Student: Which surface does this nanobody cover on its target, an anti-sigma factor antagonist from Bacillota?

Target sequence: MSLNINKTFNNEKNLWEVKLMGEVDIYNANNLKENLNNLLQEKETDIELDCEELEYIDSTGLGVLIGILKKLKNIEKNIIISNPKPNMSKLLRITGLDQIFVMK

Starting binder sequence: QVQLVESGGGLVQAGGSLRLSCAASGRIRFILLMGWYRQAPGKQRELVAAIRLGGQTAYGDFVKGRFTISRGNAKNTVYLQMNSLSVEDTAVYYCAASTEFPGTNVAESEKNYIYWGQGTQVTVSS

Tutor: A mostly helical patch where hydrophobic side chains lie beside lysines and other polar residues. The structures and binding effects are a model's predictions, presumably reasonable but not measured. Numbering is sequential along each chain, not by an antibody scheme.

Student: Binder Arg29, in CDR1, rests against target Lys73. Could R29F give a tighter hold?

Tutor: Yes, a tighter predicted hold, making this the baseline, our best design so far. Phe29 touches target Lys73 and Asn74, while binder Arg27, Phe30 and Leu32 gain contacts. The ring may help seat the whole loop.

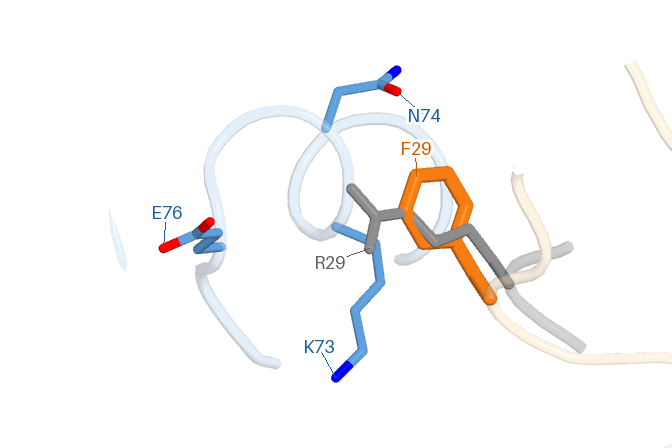
R29F beside target Lys73 and Asn74, with the old side chain gray, the new one orange and target residues blue. Throughout, dashed lines are the polar contacts of just the one model drawn; the text follows the consensus of the predictions, so the two can differ.

Student: In CDR3, Thr99 makes a backbone hydrogen bond to target Lys70, and Glu100 forms a salt bridge with it. Is T99W with E100Y an upgrade?

Tutor: No, a large predicted downgrade. The model cannot place this binder confidently. Added bulk or lost charge pairing could be responsible, but the substitutions cannot be separated.

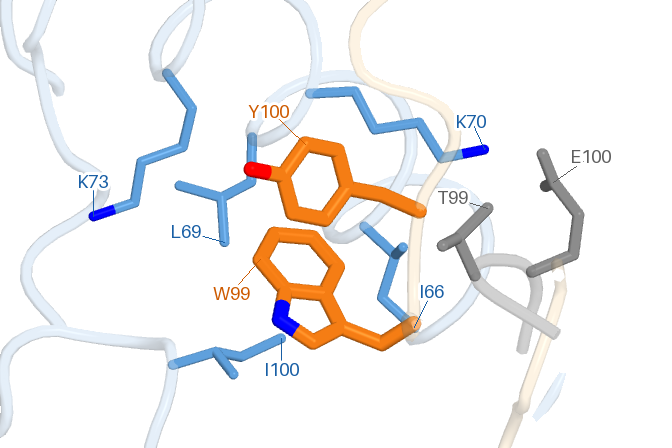
T99W and E100Y near target Ile66, Lys70 and Lys73.

Student: Leu53, in CDR2, lies against target Gly96 and Gln99. Does L53H weaken or strengthen binding?

Tutor: It weakens predicted binding. Histidine keeps those contacts, reaches target Ile100 and hydrogen-bonds to Gln99, but binder Arg27 loses target Asn74 and binder Phe30 loses target Ile66. The local gain may come at CDR1's expense.

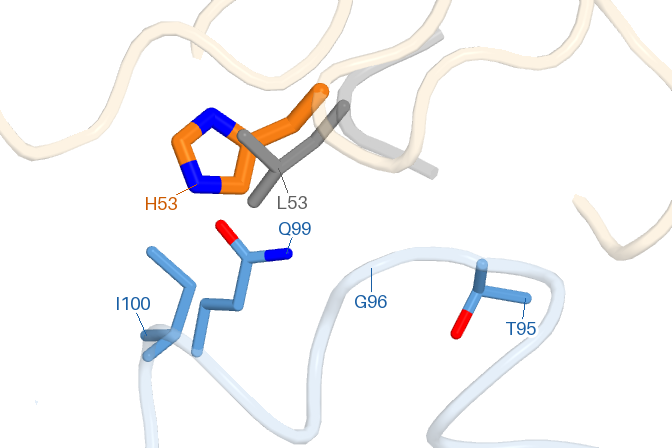
L53H beside target Gly96, Gln99 and Ile100.

Student: Does L53P, replacing that same leucine, reduce binding?

Tutor: Yes, predicted binding falls sharply. No reliable pose emerges; proline probably constrains the loop and cannot reproduce leucine's packing.

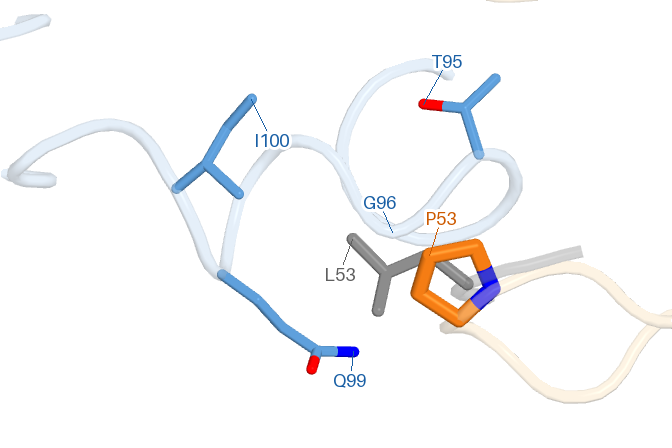
L53P overlaid on the baseline pose near target Gly96 and Gln99.

Student: Binder Phe30 nestles among target Ile66, Leu69, Lys70 and Ile100, while binder Gly103 grazes target Ser59. Is F30H with G103Y neutral?

Tutor: No, it is predicted to be very detrimental, and the pose is uncertain. Histidine may be too polar for that hydrophobic patch, or tyrosine may crowd CDR3.

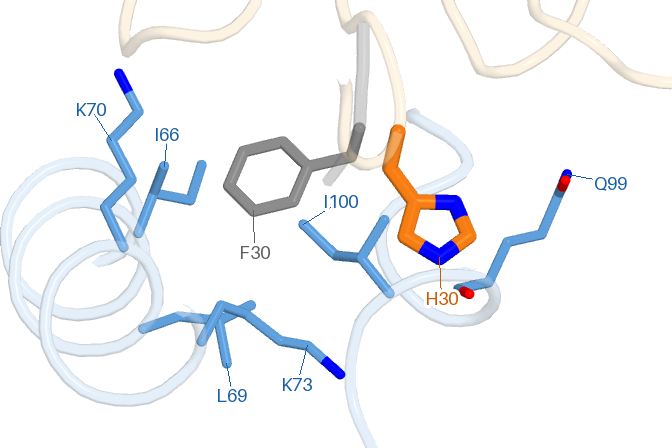
F30H overlaid on the baseline pose among target Ile66, Leu69, Lys70 and Ile100.

Student: Binder Gly54 and target Thr95 share a hydrogen bond between their backbones. With G54T, does the binder hold on any differently?

Tutor: Yes, its modelled hold loosens. Packing against Thr95 replaces that bond, and binder Arg52 loses its contact there. A branched side chain may keep the backbones apart.

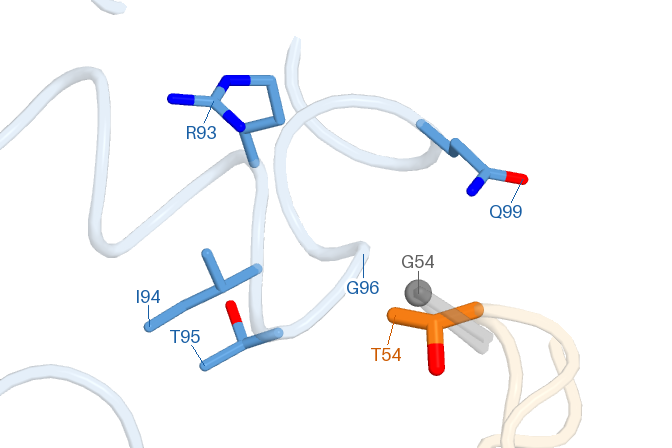
G54T beside target Ile94, Thr95 and Gly96.

Student: Binder Arg52 leans on target Thr95. Could R52H tighten the hold?

Tutor: No, the predicted hold stays similar, so the baseline stands. Histidine only brushes target Ile94 and Thr95, and CDR1's contacts shuffle. Arginine's packing apparently contributes little.

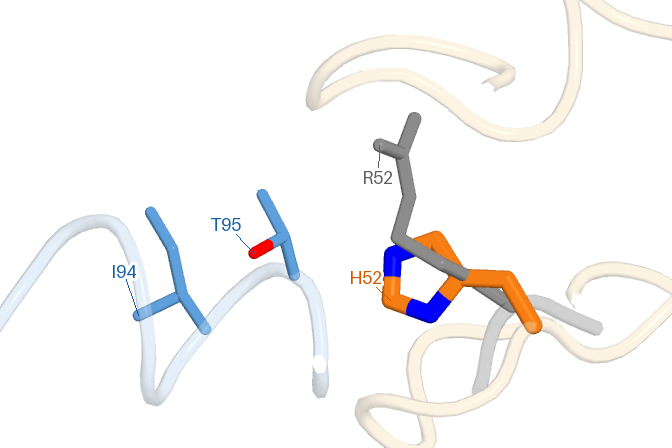
R52H beside target Ile94 and Thr95.

Student: Is R52N, at that same arginine, an upgrade?

Tutor: Yes, a large predicted upgrade, and the new baseline. Asn52 hydrogen-bonds to the backbone of target Ile94, although binder Leu32 loses target Ile66. The short amide seems to have the right reach for that backbone.

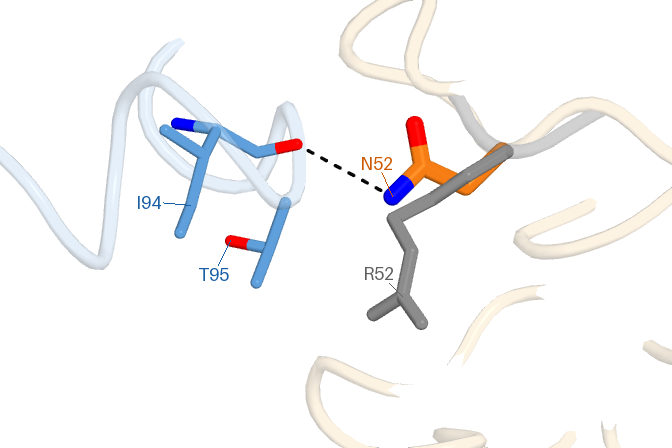
R52N beside target Ile94 and Thr95.

Student: Binder Phe101 touches target Ser59, Leu62, Gly63, Ile66, Thr95 and Leu97. Does F101Q weaken or strengthen binding?

Tutor: It greatly weakens computed binding, leaving no trustworthy pose. Glutamine presumably gives up the ring's broad packing with nothing to compensate.

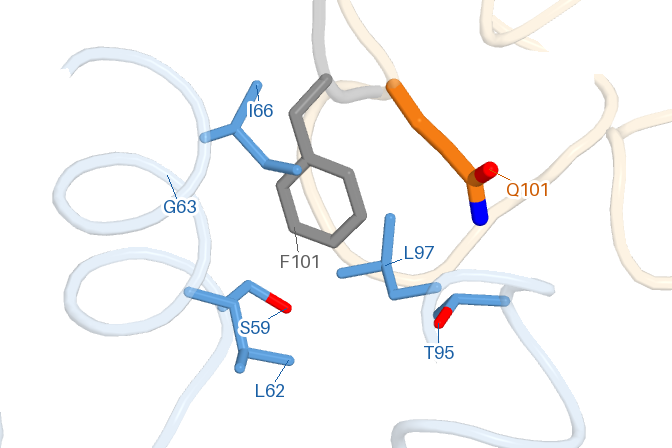
F101Q overlaid on the baseline pose near target Leu62, Ile66 and Leu97.

Student: Does N52M with F101V, replacing both that backbone-bonding amide and the ring, reduce binding?

Tutor: Yes, steeply, in the prediction. Met52 rests on target Thr95 without the bond to Ile94, and Val101 reaches only target Ile66. Either loss could outweigh the contacts gained by binder Leu32 and Thr99.

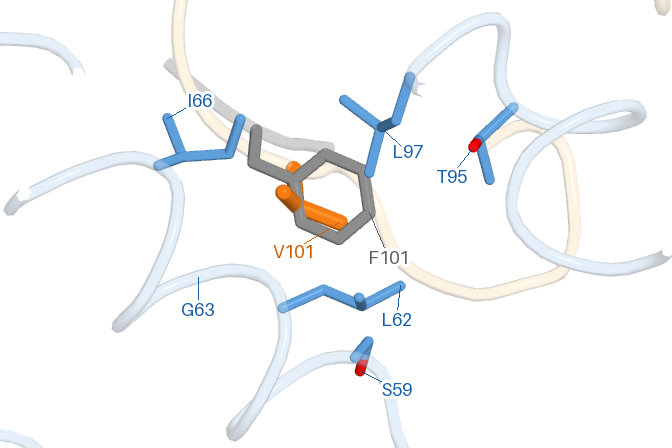
F101V near target Leu62, Ile66 and Leu97.

Student: Is F101R with I114E neutral? It replaces the same ring along with binder Ile114, which has no steady target contact.

Tutor: No, it is predicted to be beneficial, and both substitutions join the baseline. Neither new residue touches the target consistently. Binder Leu32 gains target Ile66 and Leu97, and binder Thr99 bonds to target Lys70 through its side chain instead of its backbone. Similar gains accompany the previous design, so the contacts don't explain this result, and neither substitution earns sole credit.

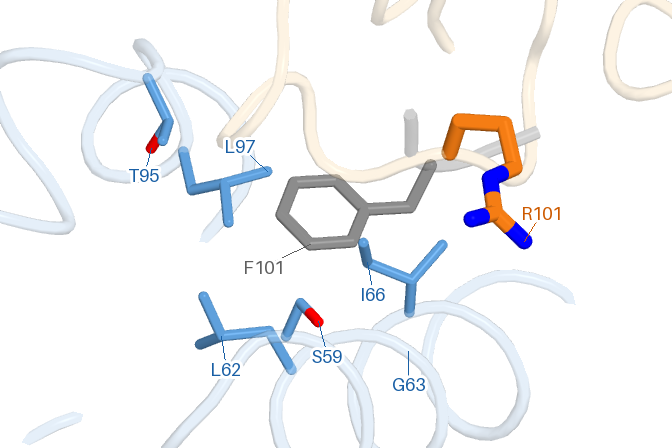
F101R near target Leu62, Ile66 and Leu97.

Student: With G54H, at the glycine bonded to target Thr95, does the hold change?

Tutor: Yes, the modelled hold is far looser. His54 touches target Arg93, Ile94 and Thr95 and bonds to Arg93's backbone, but the original backbone bond disappears. That close fit seems worth more than the added contacts.

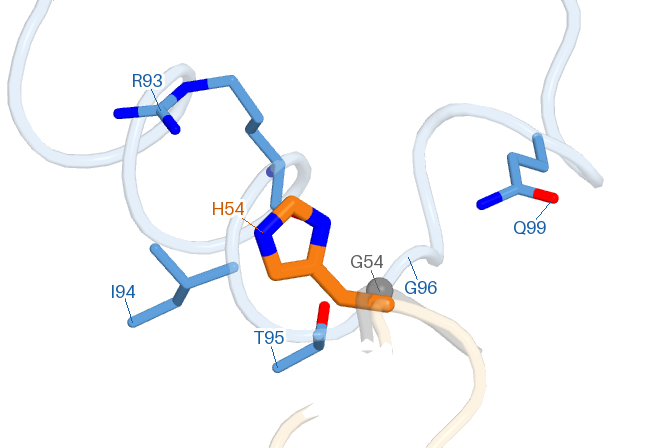
G54H beside target Arg93, Ile94 and Thr95.

Student: Binder Leu53 still touches target Gly96 and Gln99, now with a backbone hydrogen bond to the latter. Could L53W tighten the hold?

Tutor: No, a much looser hold is expected. Tryptophan touches target Gly96 and Ile100 but loses Gln99, and CDR1 sheds contacts with target Asn74 and Ile66. Its bulk may shift the binder.

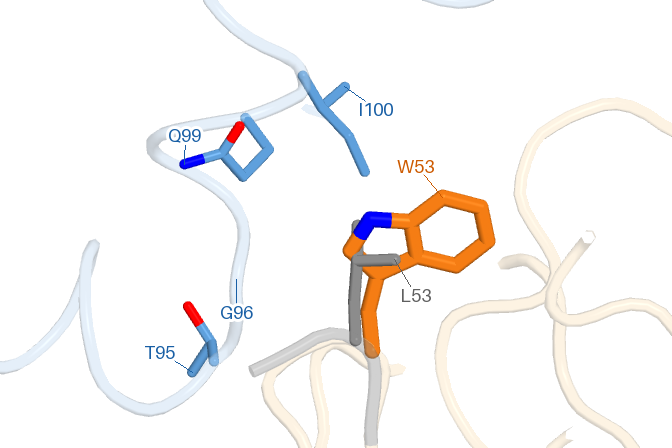
L53W beside target Gly96, Gln99 and Ile100.

Student: Binder Gln56 sits against target Ile94. Is Q56G an upgrade?

Tutor: No, a predicted sideways move, which is not kept. Glycine hardly reaches Ile94, while binder Leu53 gains a backbone bond with target Thr95, perhaps offsetting the loss.

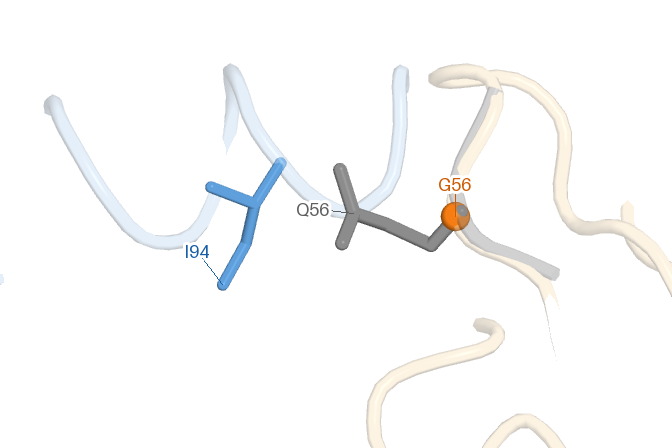
Q56G beside target Ile94.

Student: Binder Pro102 contacts target Ser59, Leu62 and Ile66. Does P102Y weaken or strengthen binding?

Tutor: It weakens predicted binding severely. Tyrosine keeps those partners, adds target Leu97 and bonds to Ser59's backbone, while binder Thr104 loses Ser59. Proline's rigidity may matter more to CDR3 than extra contact.

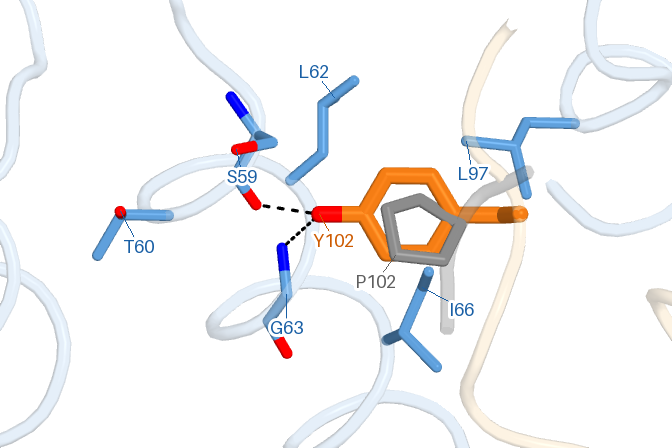
P102Y near target Ser59, Leu62, Ile66 and Leu97.

Student: Binder Phe29 lies along target Lys73 and Asn74. Does F29D reduce binding?

Tutor: No, computed binding holds, and the baseline keeps Phe29. Aspartate touches only Lys73; attraction to that positive charge may make up for the lost packing.

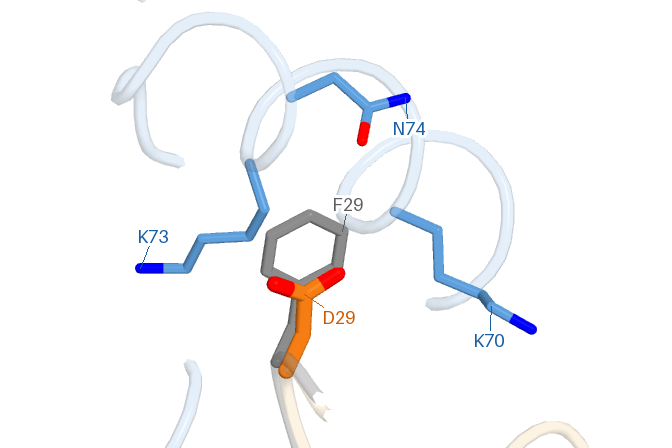
F29D near target Lys70, Lys73 and Asn74.

Student: Binder Arg27 hydrogen-bonds to target Asn74, and binder Leu53 meets target Gly96 and Gln99. Is R27L with L53E neutral?

Tutor: No, the model finds it highly detrimental. Neither new residue keeps a stable contact, binder Phe29 loses Asn74, and the salt bridge to target Lys70 breaks. The missing hydrogen bond and a charge in leucine's place are both plausible causes.

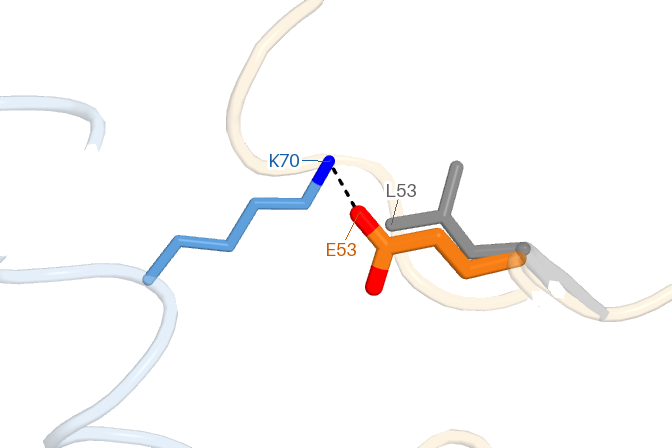
L53E with target Lys70, the old binder overlaid on the new pose.

Student: Binder Thr99 hydrogen-bonds to target Lys70. Does the T99P design hold on any differently?

Tutor: Yes, less well, by prediction. Proline makes no lasting contact and binder Arg27 loses target Asn74, though binder Glu100 gains packing against target Ile66 and Lys70. Losing threonine's hydroxyl probably contributes.

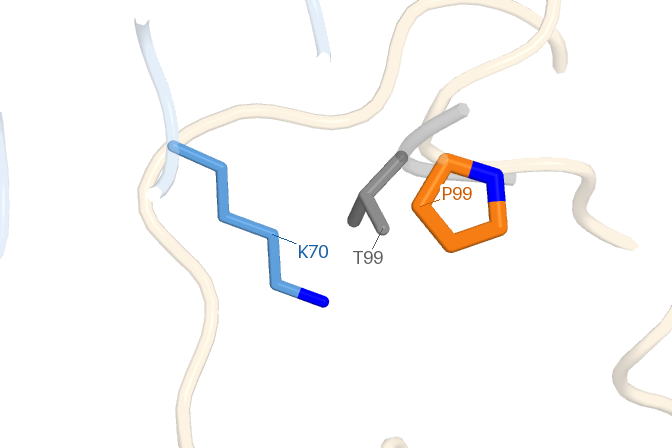
T99P beside target Lys70.

Student: Could G54F, at the glycine paired with target Thr95's backbone, give a tighter hold?

Tutor: No, a far looser predicted hold, with no dependable placement. As with threonine and histidine, the loop seems to need glycine's small size or backbone freedom.

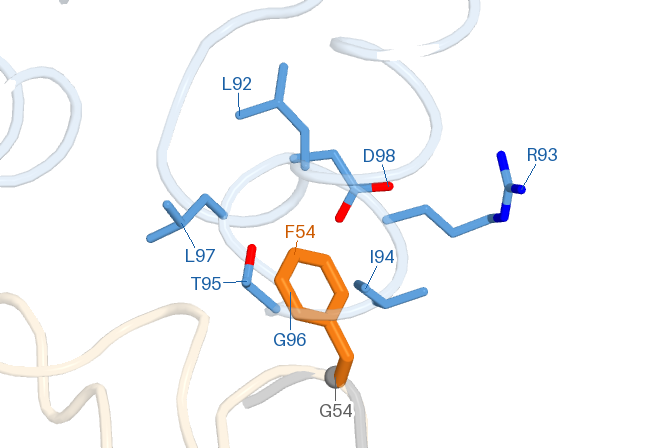
G54F overlaid on the baseline pose near target Arg93, Ile94 and Thr95.

Student: Which design is best overall?

Tutor: The one carrying R29F, R52N, F101R and I114E. It is predicted to bind far better than the start, with a confidently modelled interface.

Its sequence: QVQLVESGGGLVQAGGSLRLSCAASGRIFFILLMGWYRQAPGKQRELVAAINLGGQTAYGDFVKGRFTISRGNAKNTVYLQMNSLSVEDTAVYYCAASTERPGTNVAESEKNYEYWGQGTQVTVSS

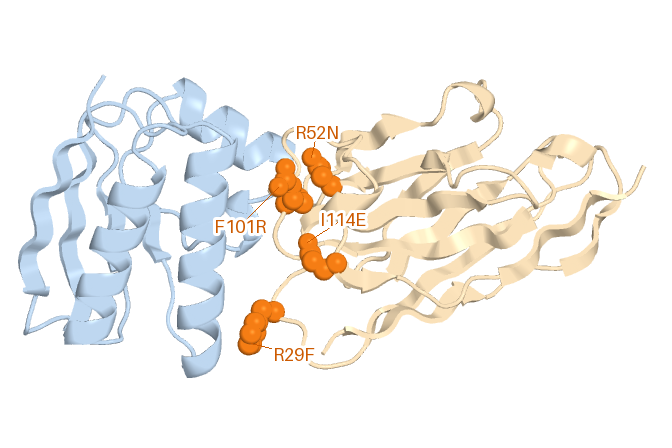
The final complex, target pale blue and binder pale orange, with side chains that differ from the start as orange spheres.

Student: What does this target want from a binder?

Tutor: The predictions favor hydrophobic side chains over the target patch of Leu62, Ile66, Leu69, Leu97 and Ile100, supplied by binder Phe30, Leu32 and Pro102. Along target Ile94 to Gln99, they favor a close-fitting CDR2, with a short amide at 52, leucine at 53 and glycine at 54. Binder Thr99 and Glu100 provide polar partners for target Lys70, as binder Arg27 does for target Asn74.

Binder position 29 accepts phenylalanine or aspartate, and 56 tolerates glycine. Arginine at 101 is favored alongside Glu114, whereas glutamine there alone fares badly. The predictions argue against adding a side chain at 54, replacing Leu53, putting proline at 99 or trading Pro102 for a bulky ring, even where the substitution adds contacts.